# Shaping a nanobody against an Achromobacter cupin

A tryptophan stands out among the loops of this binding site, its broad ring accompanied by prolines, glycines and several acidic side chains. The target is a cupin domain-containing protein from Achromobacter, possibly just one domain of it, and the binder is a nanobody.

Target sequence: MKLIQDSDEVETSMQGIAHRTIASHRDGLTGLSVWHQKIAVGMATPDHWHECSEVIVCEQGRGRVESDEGSLRFSAGMSVAIPGCVVHQIFNDGQDTLVIRGILAASPVEVFHPDGEPLPLPWIS

Starting nanobody: DVQLVESGGGLVQPGGSLRLSCAASESSLADLNIAWYRQGPGEQRELVAVINTEGDTRYADSVKGRFTISRDNAKNMVYLLMSNLRPEDTAVYYCNRIYKEPWGQGTQVTVSS

Folding the sequences together gives this model.
Amino acid sequence: MKLIQDSDEVETSMQGIAHRTIASHRDGLTGLSVWHQKIAVGMATPDHWHECSEVIVCEQGRGRVESDEGSLRFSAGMSVAIPGCVVHQIFNDGQDTLVIRGILAASPVEVFHPDGEPLPLPWIS
Amino acid sequence: DVQLVESGGGLVQPGGSLRLSCAASESSLADLNIAWYRQGPGEQRELVAVINTEGDTRYADSVKGRFTISRDNAKNMVYLLMSNLRPEDTAVYYCNRIYKEPWGQGTQVTVSS
Repeated sequence: MKLIQDSDEVETSMQGIAHRTIASHRDGLTGLSVWHQKIAVGMATPDHWHECSEVIVCEQGRGRVESDEGSLRFSAGMSVAIPGCVVHQIFNDGQDTLVIRGILAASPVEVFHPDGEPLPLPWIS
Repeated sequence: DVQLVESGGGLVQPGGSLRLSCAASESSLADLNIAWYRQGPGEQRELVAVINTEGDTRYADSVKGRFTISRDNAKNMVYLLMSNLRPEDTAVYYCNRIYKEPWGQGTQVTVSS
């Protein structure tokens, strides 16, 4: 087992998203990955999907998930459960940085555009 | 490596139906996310449909509403039911884990009048 300390997120090629992979297959986990992200005001993730399910835990701010299954607003202290294969996009709907922790039921996580083309991640997943 | 065997292809007329099968002899498909791909003449292999271990599915836009991916864990099988087939669905069809090697031999589907 490993003790993992959170560290500052790193700006990524995804505009408005700073990211840190907290835990992954590089830590000996094959069935989980944990991501920590900061999303700038007015910004969003790409519209995307992955095979595995995901829980998004909101630590700070307020956001919205748009998906094929509808729209959900969330804020600090809430979590959103997203089934696998569902196209979704996470928006920062607030006036402050949105801080989320993603728990994904795979490592590595392969991510796709809505049309099924691979979406290369600029981070280890 | 997981080895998967495709079957059920053939020649059909436009508007027809086929059911493809994906089998594994030495692995449990119940523990695997499985996808169907196809490769037409002179084309790159493309993702057609996916089913995860929980039964969640997703389809390429070109086949949505016409194709259905399913799994039967008791029989250790994954299926692709293709309906309302068009000439552009002509391809070799493969099942596999998403973008993993090795690939099987595939099963040919030809849609022609």

Every structure and outcome here comes from prediction, and none from experiment. Residues are numbered sequentially along each chain, not by an antibody scheme.

In the starting model, the target's tryptophan, W49, meets the binder's framework L47 and its CDR2 residues V50 and R58. The target's E51 lies against the binder's N33 in CDR1 and I98 in CDR3, and its backbone hydrogen-bonds to the binder's N52 in CDR2.

In each round, a script makes one or more swaps in the incumbent, the best design so far, and the variant is compared with it. Swaps are always in the binder.

## CDR2 and the loops around the target's tryptophan

Q: Round 1 makes N52R, D56N and R58K in CDR2, with I98H in CDR3. How does it fare?

A: It is inferior by the score. The variant cannot be placed reliably on the target, so its contacts are unknown. In the incumbent, R58 forms a salt bridge with the target's D68 and lies against its W49, C85 and V87. Lysine keeps the charge but lacks arginine's flat end, though no single swap can be blamed.

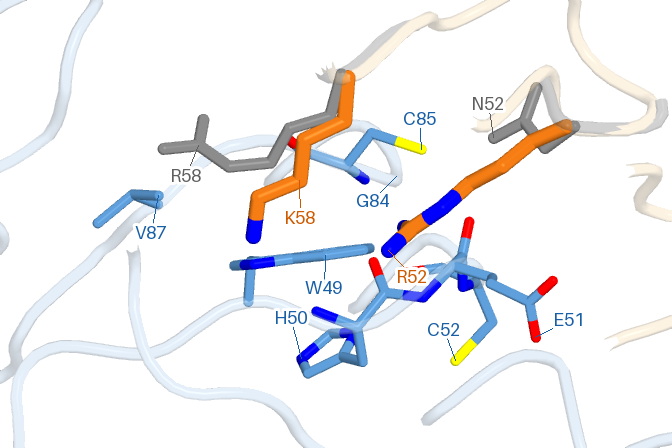
R58K and N52R overlaid on the incumbent's pose near target W49, E51 and C85, with old side chains gray, new ones orange and target residues blue. The close-ups each come from a single predicted structure, whose polar contacts are dashed; a bond that most other predictions lack is treated as absent in the text.

Q: What comes of round 2, with N33Y, N52P, R58S and Y99F?

A: By the score, this variant is inferior, and it finds no dependable pose. Proline lacks the amide of N52, and serine is too short to replace R58's salt bridge. N33Y also puts a bulky ring beside the target's E51, while Y99 in CDR3 only grazes the target's F112 and P118 to begin with.

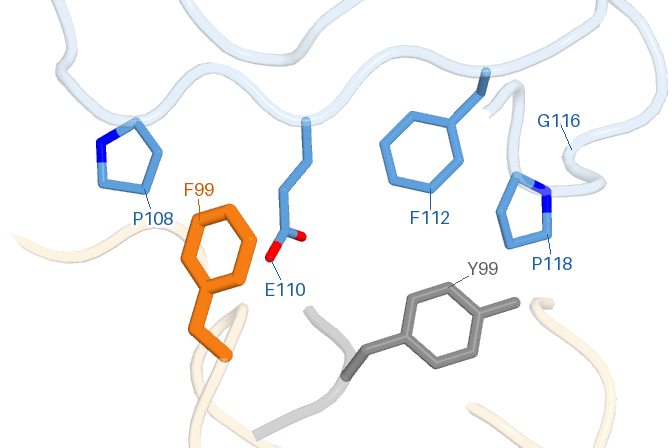
Y99F superimposed on the incumbent's pose, beside target F112, G116 and P118.

Q: Round 3 keeps to CDR2, with V50E, N52D, D56E and R58K. What happens?

A: The result is inferior by the score, with an uncertain pose. Two new negative charges arrive near the target's E51, one replacing the valine that rests on its W49, so repulsion is a plausible cause. D56E also lengthens a residue that hydrogen-bonds to the backbone of target G84.

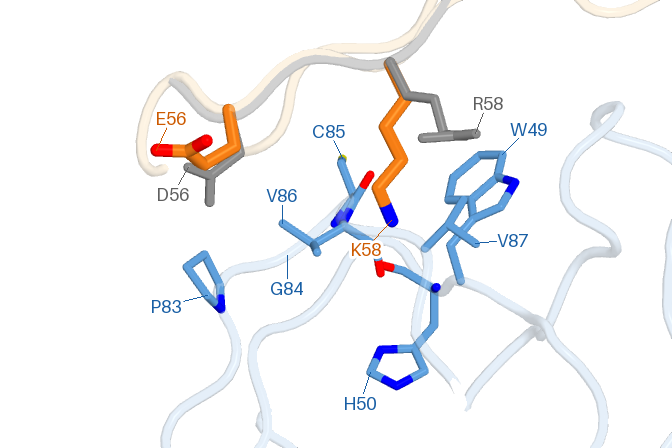
R58K and D56E laid onto the incumbent's pose, near target W49, G84, C85 and V87.

## CDR3 and its neighbours across the interface

Q: How does round 4, pairing D56Q with I98H, compare?

A: The pair is superior by the score and becomes the incumbent. Like isoleucine, H98 touches the target's E51 and F112, but its polar ring also hydrogen-bonds to E51 and reaches W49. Q56 keeps the bond to target G84 while letting go of C85.

Elsewhere, the binder's L47 now meets target G116, its N52 meets target C85, and its Y99 hydrogen-bonds to target E117. The fit seems to tighten broadly, and the credit cannot be divided between the swaps.

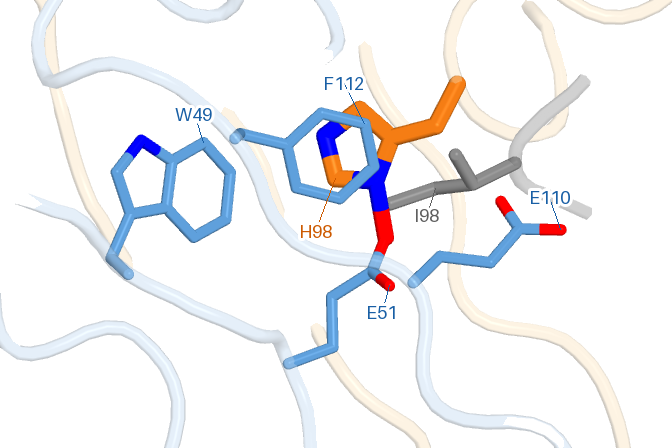
I98H among target W49, E51, E110 and F112.

Q: Round 5 tries Y99F alone. What is the effect?

A: The two designs are about level by the score, so the incumbent stays. Removing the hydroxyl ends the hydrogen bond to target E117, while the ring still rests on P118. That bond appears to contribute little.

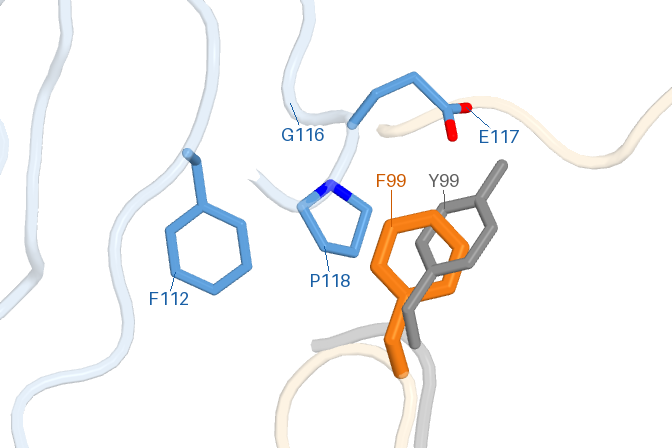
Y99F beside target F112, E117 and P118.

Q: Where does round 6 land, with V50I, N52G, H98E and Y99F?

A: It is far inferior by the score, and no trustworthy pose emerges. H98E puts an acid where histidine bonds to the target's acidic E51, and N52G removes the side chain next to that residue's backbone. Either could hurt, as could the extra bulk of I50 against target W49.

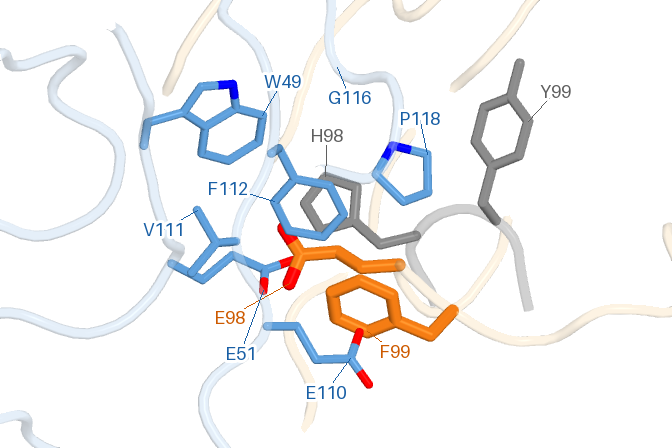
Y99F and H98E overlaid on the incumbent's pose, with target W49, E51, F112 and P118.

Q: Round 7 changes two adjacent CDR3 residues, H98Q and Y99P. How does that go?

A: By the score it is far inferior, with the binder's placement unresolved. Glutamine can hydrogen-bond but has no ring to set against the target's W49 and F112. Proline removes the aromatic contact with target P118 and may also distort the loop.

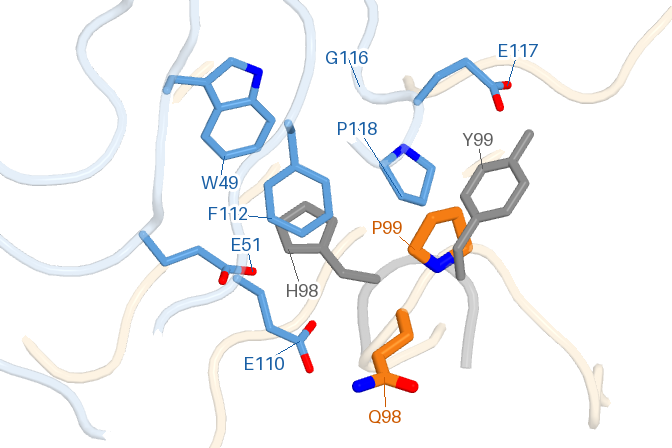
H98Q and Y99P laid onto the incumbent's pose, near target E51, F112 and P118.

Q: What do N52G and R58P do in round 8?

A: They give a design far inferior by the score, whose pose is unreliable. Glycine cannot supply N52's amide, and proline cannot reach the target's D68 as R58 does. Both swaps also change backbone flexibility, so CDR2 itself may lose its shape.

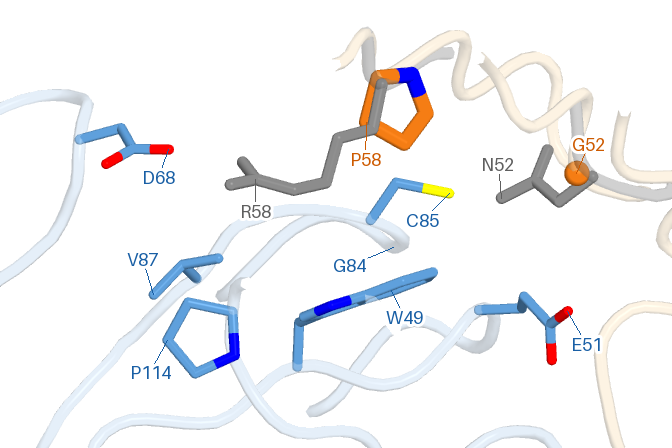
R58P and N52G superimposed on the incumbent's pose, around target W49, E51, D68 and C85.

Q: Round 9 makes the single swap Y99W. How does it compare?

A: It roughly ties by the score and is not kept. Tryptophan still lies on the target's P118 and trades the hydrogen bond to E117 for one to the backbone of G116. In this setting, all three aromatic rings serve about equally.

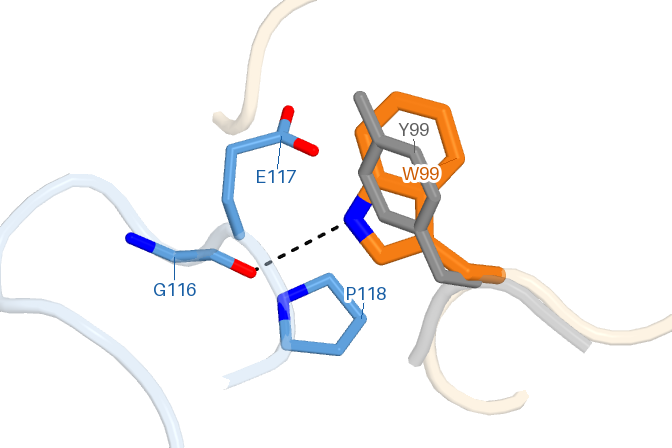
Y99W next to target G116, E117 and P118.

Q: What about round 10, combining V50D, N52Y, R58I and K100N?

A: The combination is inferior by the score and has no settled pose. It removes two positive charges that form salt bridges, R58 with target D68 and CDR3's K100 with target E110. It also adds an acid and a bulky ring near target E51, leaving several possible causes.

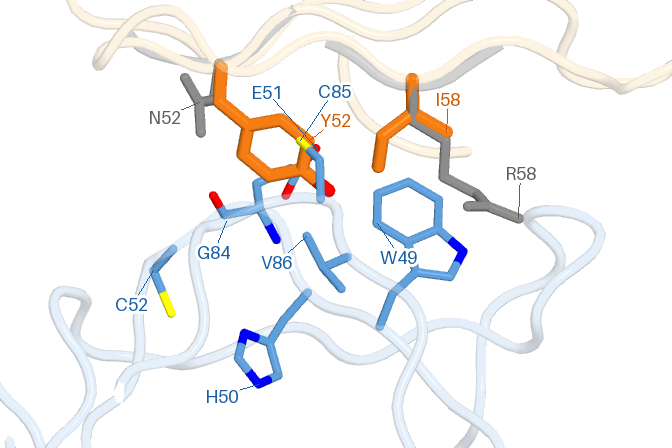
N52Y and R58I overlaid on the incumbent's pose, near target W49, E51 and C85.

Q: Round 11 tests Y99R by itself. What follows?

A: Arginine is far inferior by the score, and the complex is no longer predicted with confidence. With these neighbouring residues, a flexible charged chain apparently cannot replace the ring on target P118, even with acidic residues nearby.

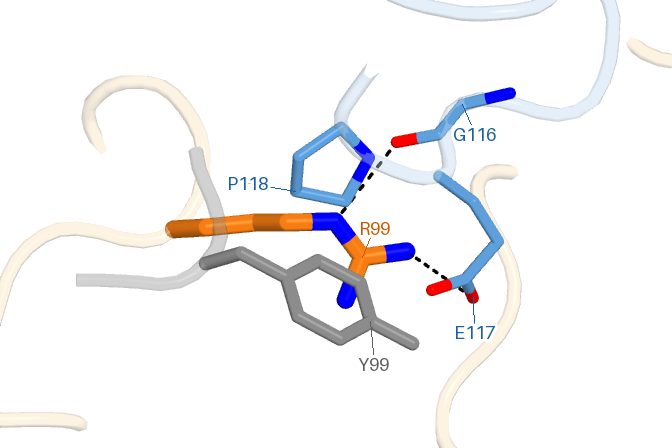
Y99R with target G116, E117 and P118.

Q: Round 12 brings together L29I, R58W, H98V and Y99R. What is the outcome?

A: This design is far superior by the score, and all four swaps pass into the new incumbent. W58 gives up the salt bridge to target D68 and the contact with V87. It keeps the target's W49 and C85, spreads onto D115 and G116, and hydrogen-bonds to the backbone of P114, while the binder's L47 leaves G116.

V98 touches the target's E51 and F112 without histidine's hydrogen bond or W49 contact. R99 forms a salt bridge with target E110 and lies along F112 and P118. I29, in CDR1, makes no lasting contact.

Y99R alone does badly in round 11, so its effect evidently depends on its partners. Perhaps the large ring at 58 and the smaller residue at 98 let it settle, but no swap is isolated here.

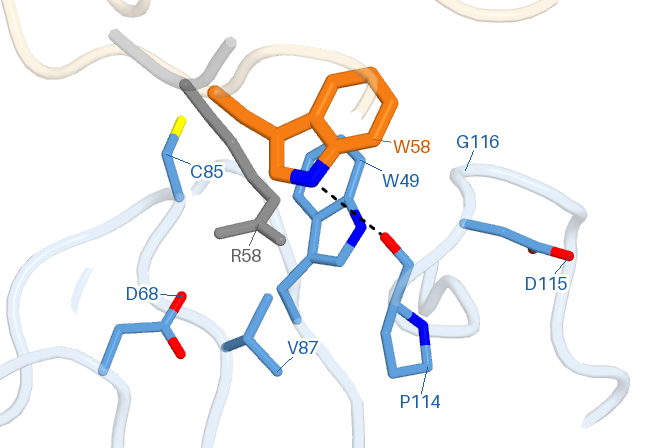
R58W among target W49, C85, P114, D115 and G116.

## CDR2 along the target's P83 to C85 loop

Q: Round 13 makes N52S alone. How does it fare?

A: Serine is far inferior by the score. It loses the hydrogen bond to the backbone of target E51 and only brushes E51 and C85. The binder's V50 also comes away from target W49, and its Q56 from target G84. This suggests that asparagine's reach holds a whole stretch of CDR2 in place.

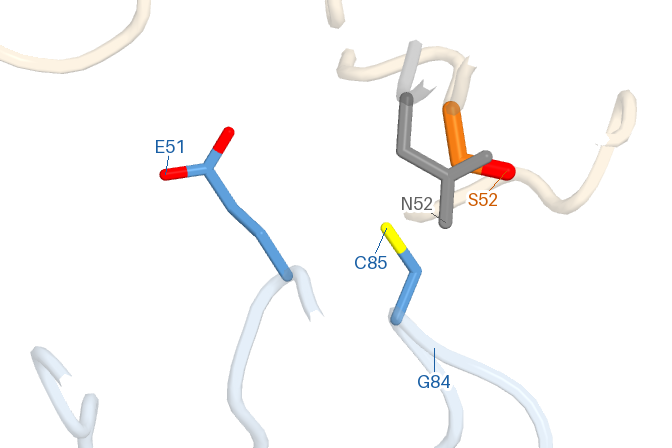
N52S near target E51, G84 and C85.

Q: What results from N52R, E54L, W58Y and R99Q in round 14?

A: The variant comes out far inferior by the score, without a credible pose. It replaces N52, shrinks the ring at 58 and removes the charge that pairs with target E110. E54 in CDR2 only skims target S53 beforehand, and the effect of leucine there cannot be separated out.

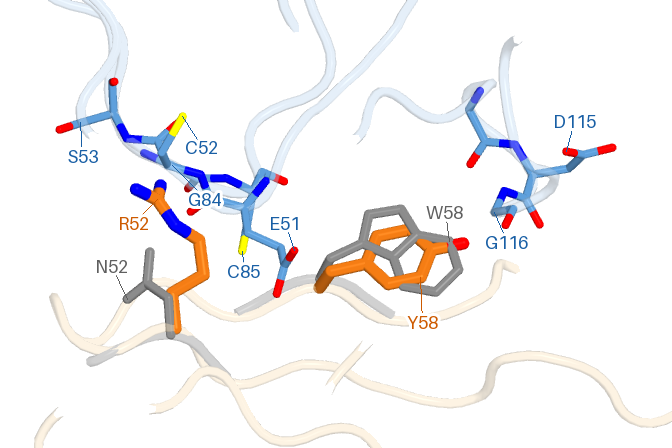
W58Y and N52R laid onto the incumbent's pose, with target E51, C85, P114 and G116.

Q: Round 15 restores the starting residue at one position, with Q56D. What happens?

A: By the score, little changes, and Q56 stays. Glutamine touches the target's P83 and G84 and hydrogen-bonds to the G84 backbone. Aspartate touches G84 and C85 without that bond, which therefore seems dispensable here.

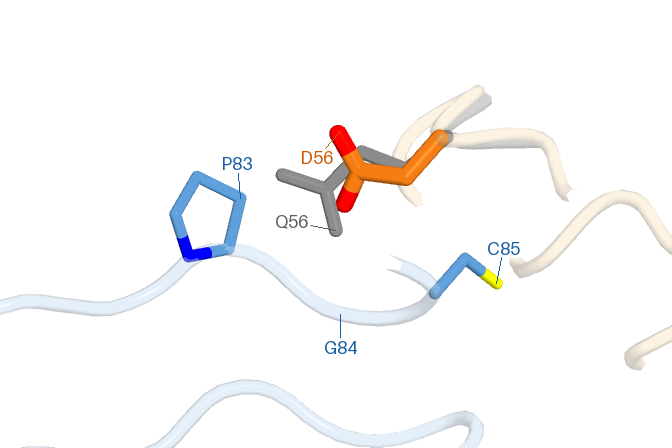
Q56D beside target P83, G84 and C85.

Q: And Q56N, in round 16?

A: Asparagine is superior by the score and joins the incumbent. Yet N56 has only glancing contact with the target's P83, G84 and C85, and the hydrogen bond is gone. The contacts do not explain the gain, though a short, neutral polar residue may simply sit more easily here.

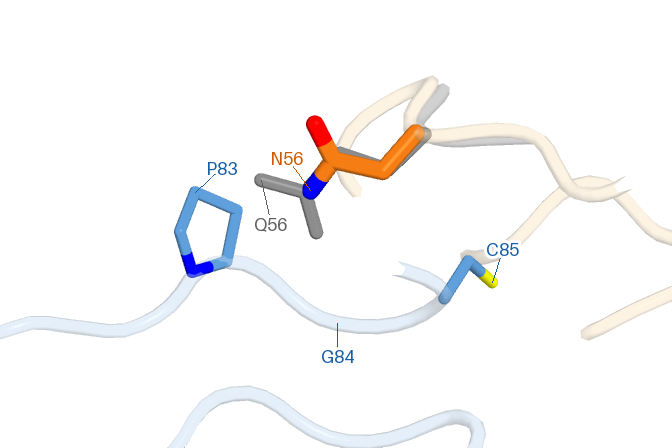
Q56N alongside target P83, G84 and C85.

Q: Round 17 tries N56L. How does it compare?

A: Leucine proves far inferior by the score, despite making more contact. It presses on the target's P83 and G84, while the binder's E54 gains a hydrogen bond to target S53 and its W58 rests on target C85. However, W58 loses its bond to the backbone of target P114. The branched, nonpolar side chain may shift CDR2 out of its preferred position.

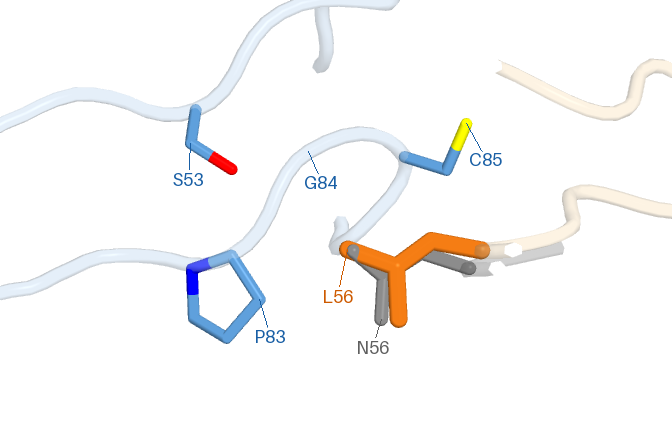
N56L with target S53, P83, G84 and C85.

## Positions 58 and 99 at the target's E110 to P118 loop

Q: What do W58Y and R99Y do in round 18?

A: Together they are inferior by the score. Y58 touches the target's W49 and V87 and hydrogen-bonds to the backbones of P114 and G116, but no longer lies across D115 and G116. Y99 keeps the target's F112 and P118, exchanging the E110 salt bridge for a backbone bond to G116. The binder's V50 also leaves target W49. The added hydrogen bonds apparently do not make up for the lost packing and charge pair.

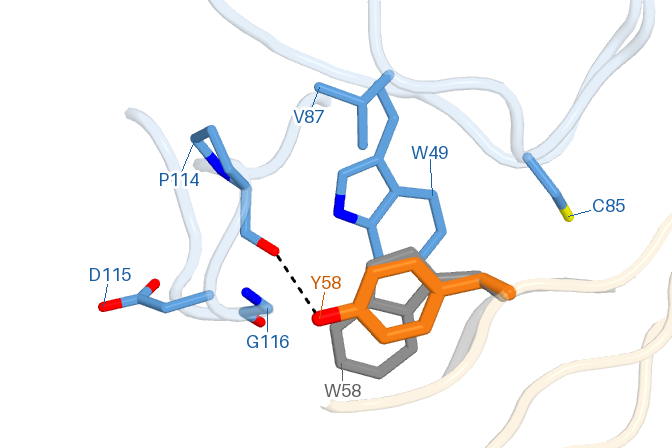
W58Y among target W49, V87, P114 and G116.

Q: Round 19 combines S28I, N52S, W58Y and R99K. What is the result?

A: By the score, it is far inferior. S52 loses the bond to target E51, Y58 sits as in round 18, and the binder's V50 again parts from target W49. K99 touches the target's F112 and P118 but, despite its charge, makes no salt bridge with E110. Position 28 in CDR1 has no stable contact either way. N52S does comparable harm alone and may account for much of the drop.

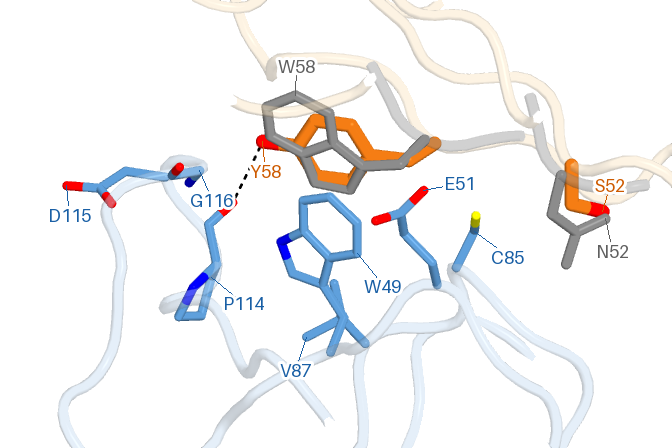
W58Y and N52S near target W49, E51, C85 and P114.

## The whole interface

The best design is the one from round 16, which differs from the start by L29I, D56N, R58W, I98V and Y99R. It is far superior to the start by the score, and its interface is predicted with confidence.

Final nanobody: DVQLVESGGGLVQPGGSLRLSCAASESSIADLNIAWYRQGPGEQRELVAVINTEGNTWYADSVKGRFTISRDNAKNMVYLLMSNLRPEDTAVYYCNRVRKEPWGQGTQVTVSS

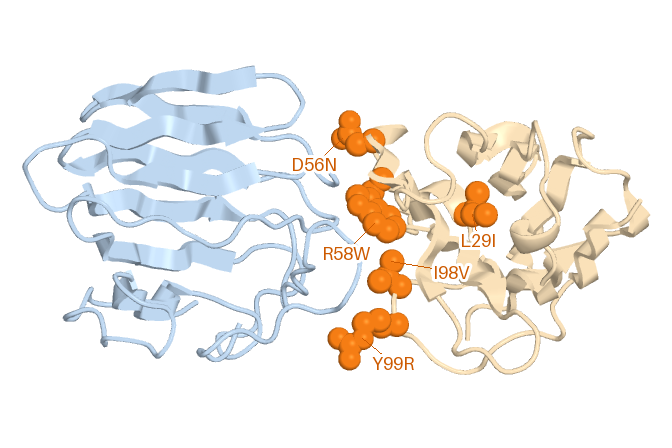
The whole final complex, with the target pale blue, the binder pale orange and the side chains that differ from the start shown as orange spheres.

The predictions favor a binder that surrounds the target's W49 with nonpolar surface, supplied here by L47, V50 and W58. Tryptophan at binder position 58 also spans the target's D115 and G116 and bonds to the P114 backbone. At the target's E51, they favor polar partners, with the binder's N33 hydrogen-bonding to it and N52 holding its backbone. N52 has the clearest support, since every variant that replaces it is inferior.

In CDR3, the favored arrangement is a compact valine at 98 against target F112, with arginine at 99 reaching target E110. These come as a set with W58 and I29. In the earlier setting, with R58 and H98, position 99 does better with an aromatic ring. At 56, the models prefer a short, neutral polar residue, even one that makes little contact.

The predictions argue against shortening N52, placing leucine at 56, or adding R99 without its partners. Extra acids near the target's E51 and prolines at interface positions also look unfavorable, although both are tested only alongside other swaps.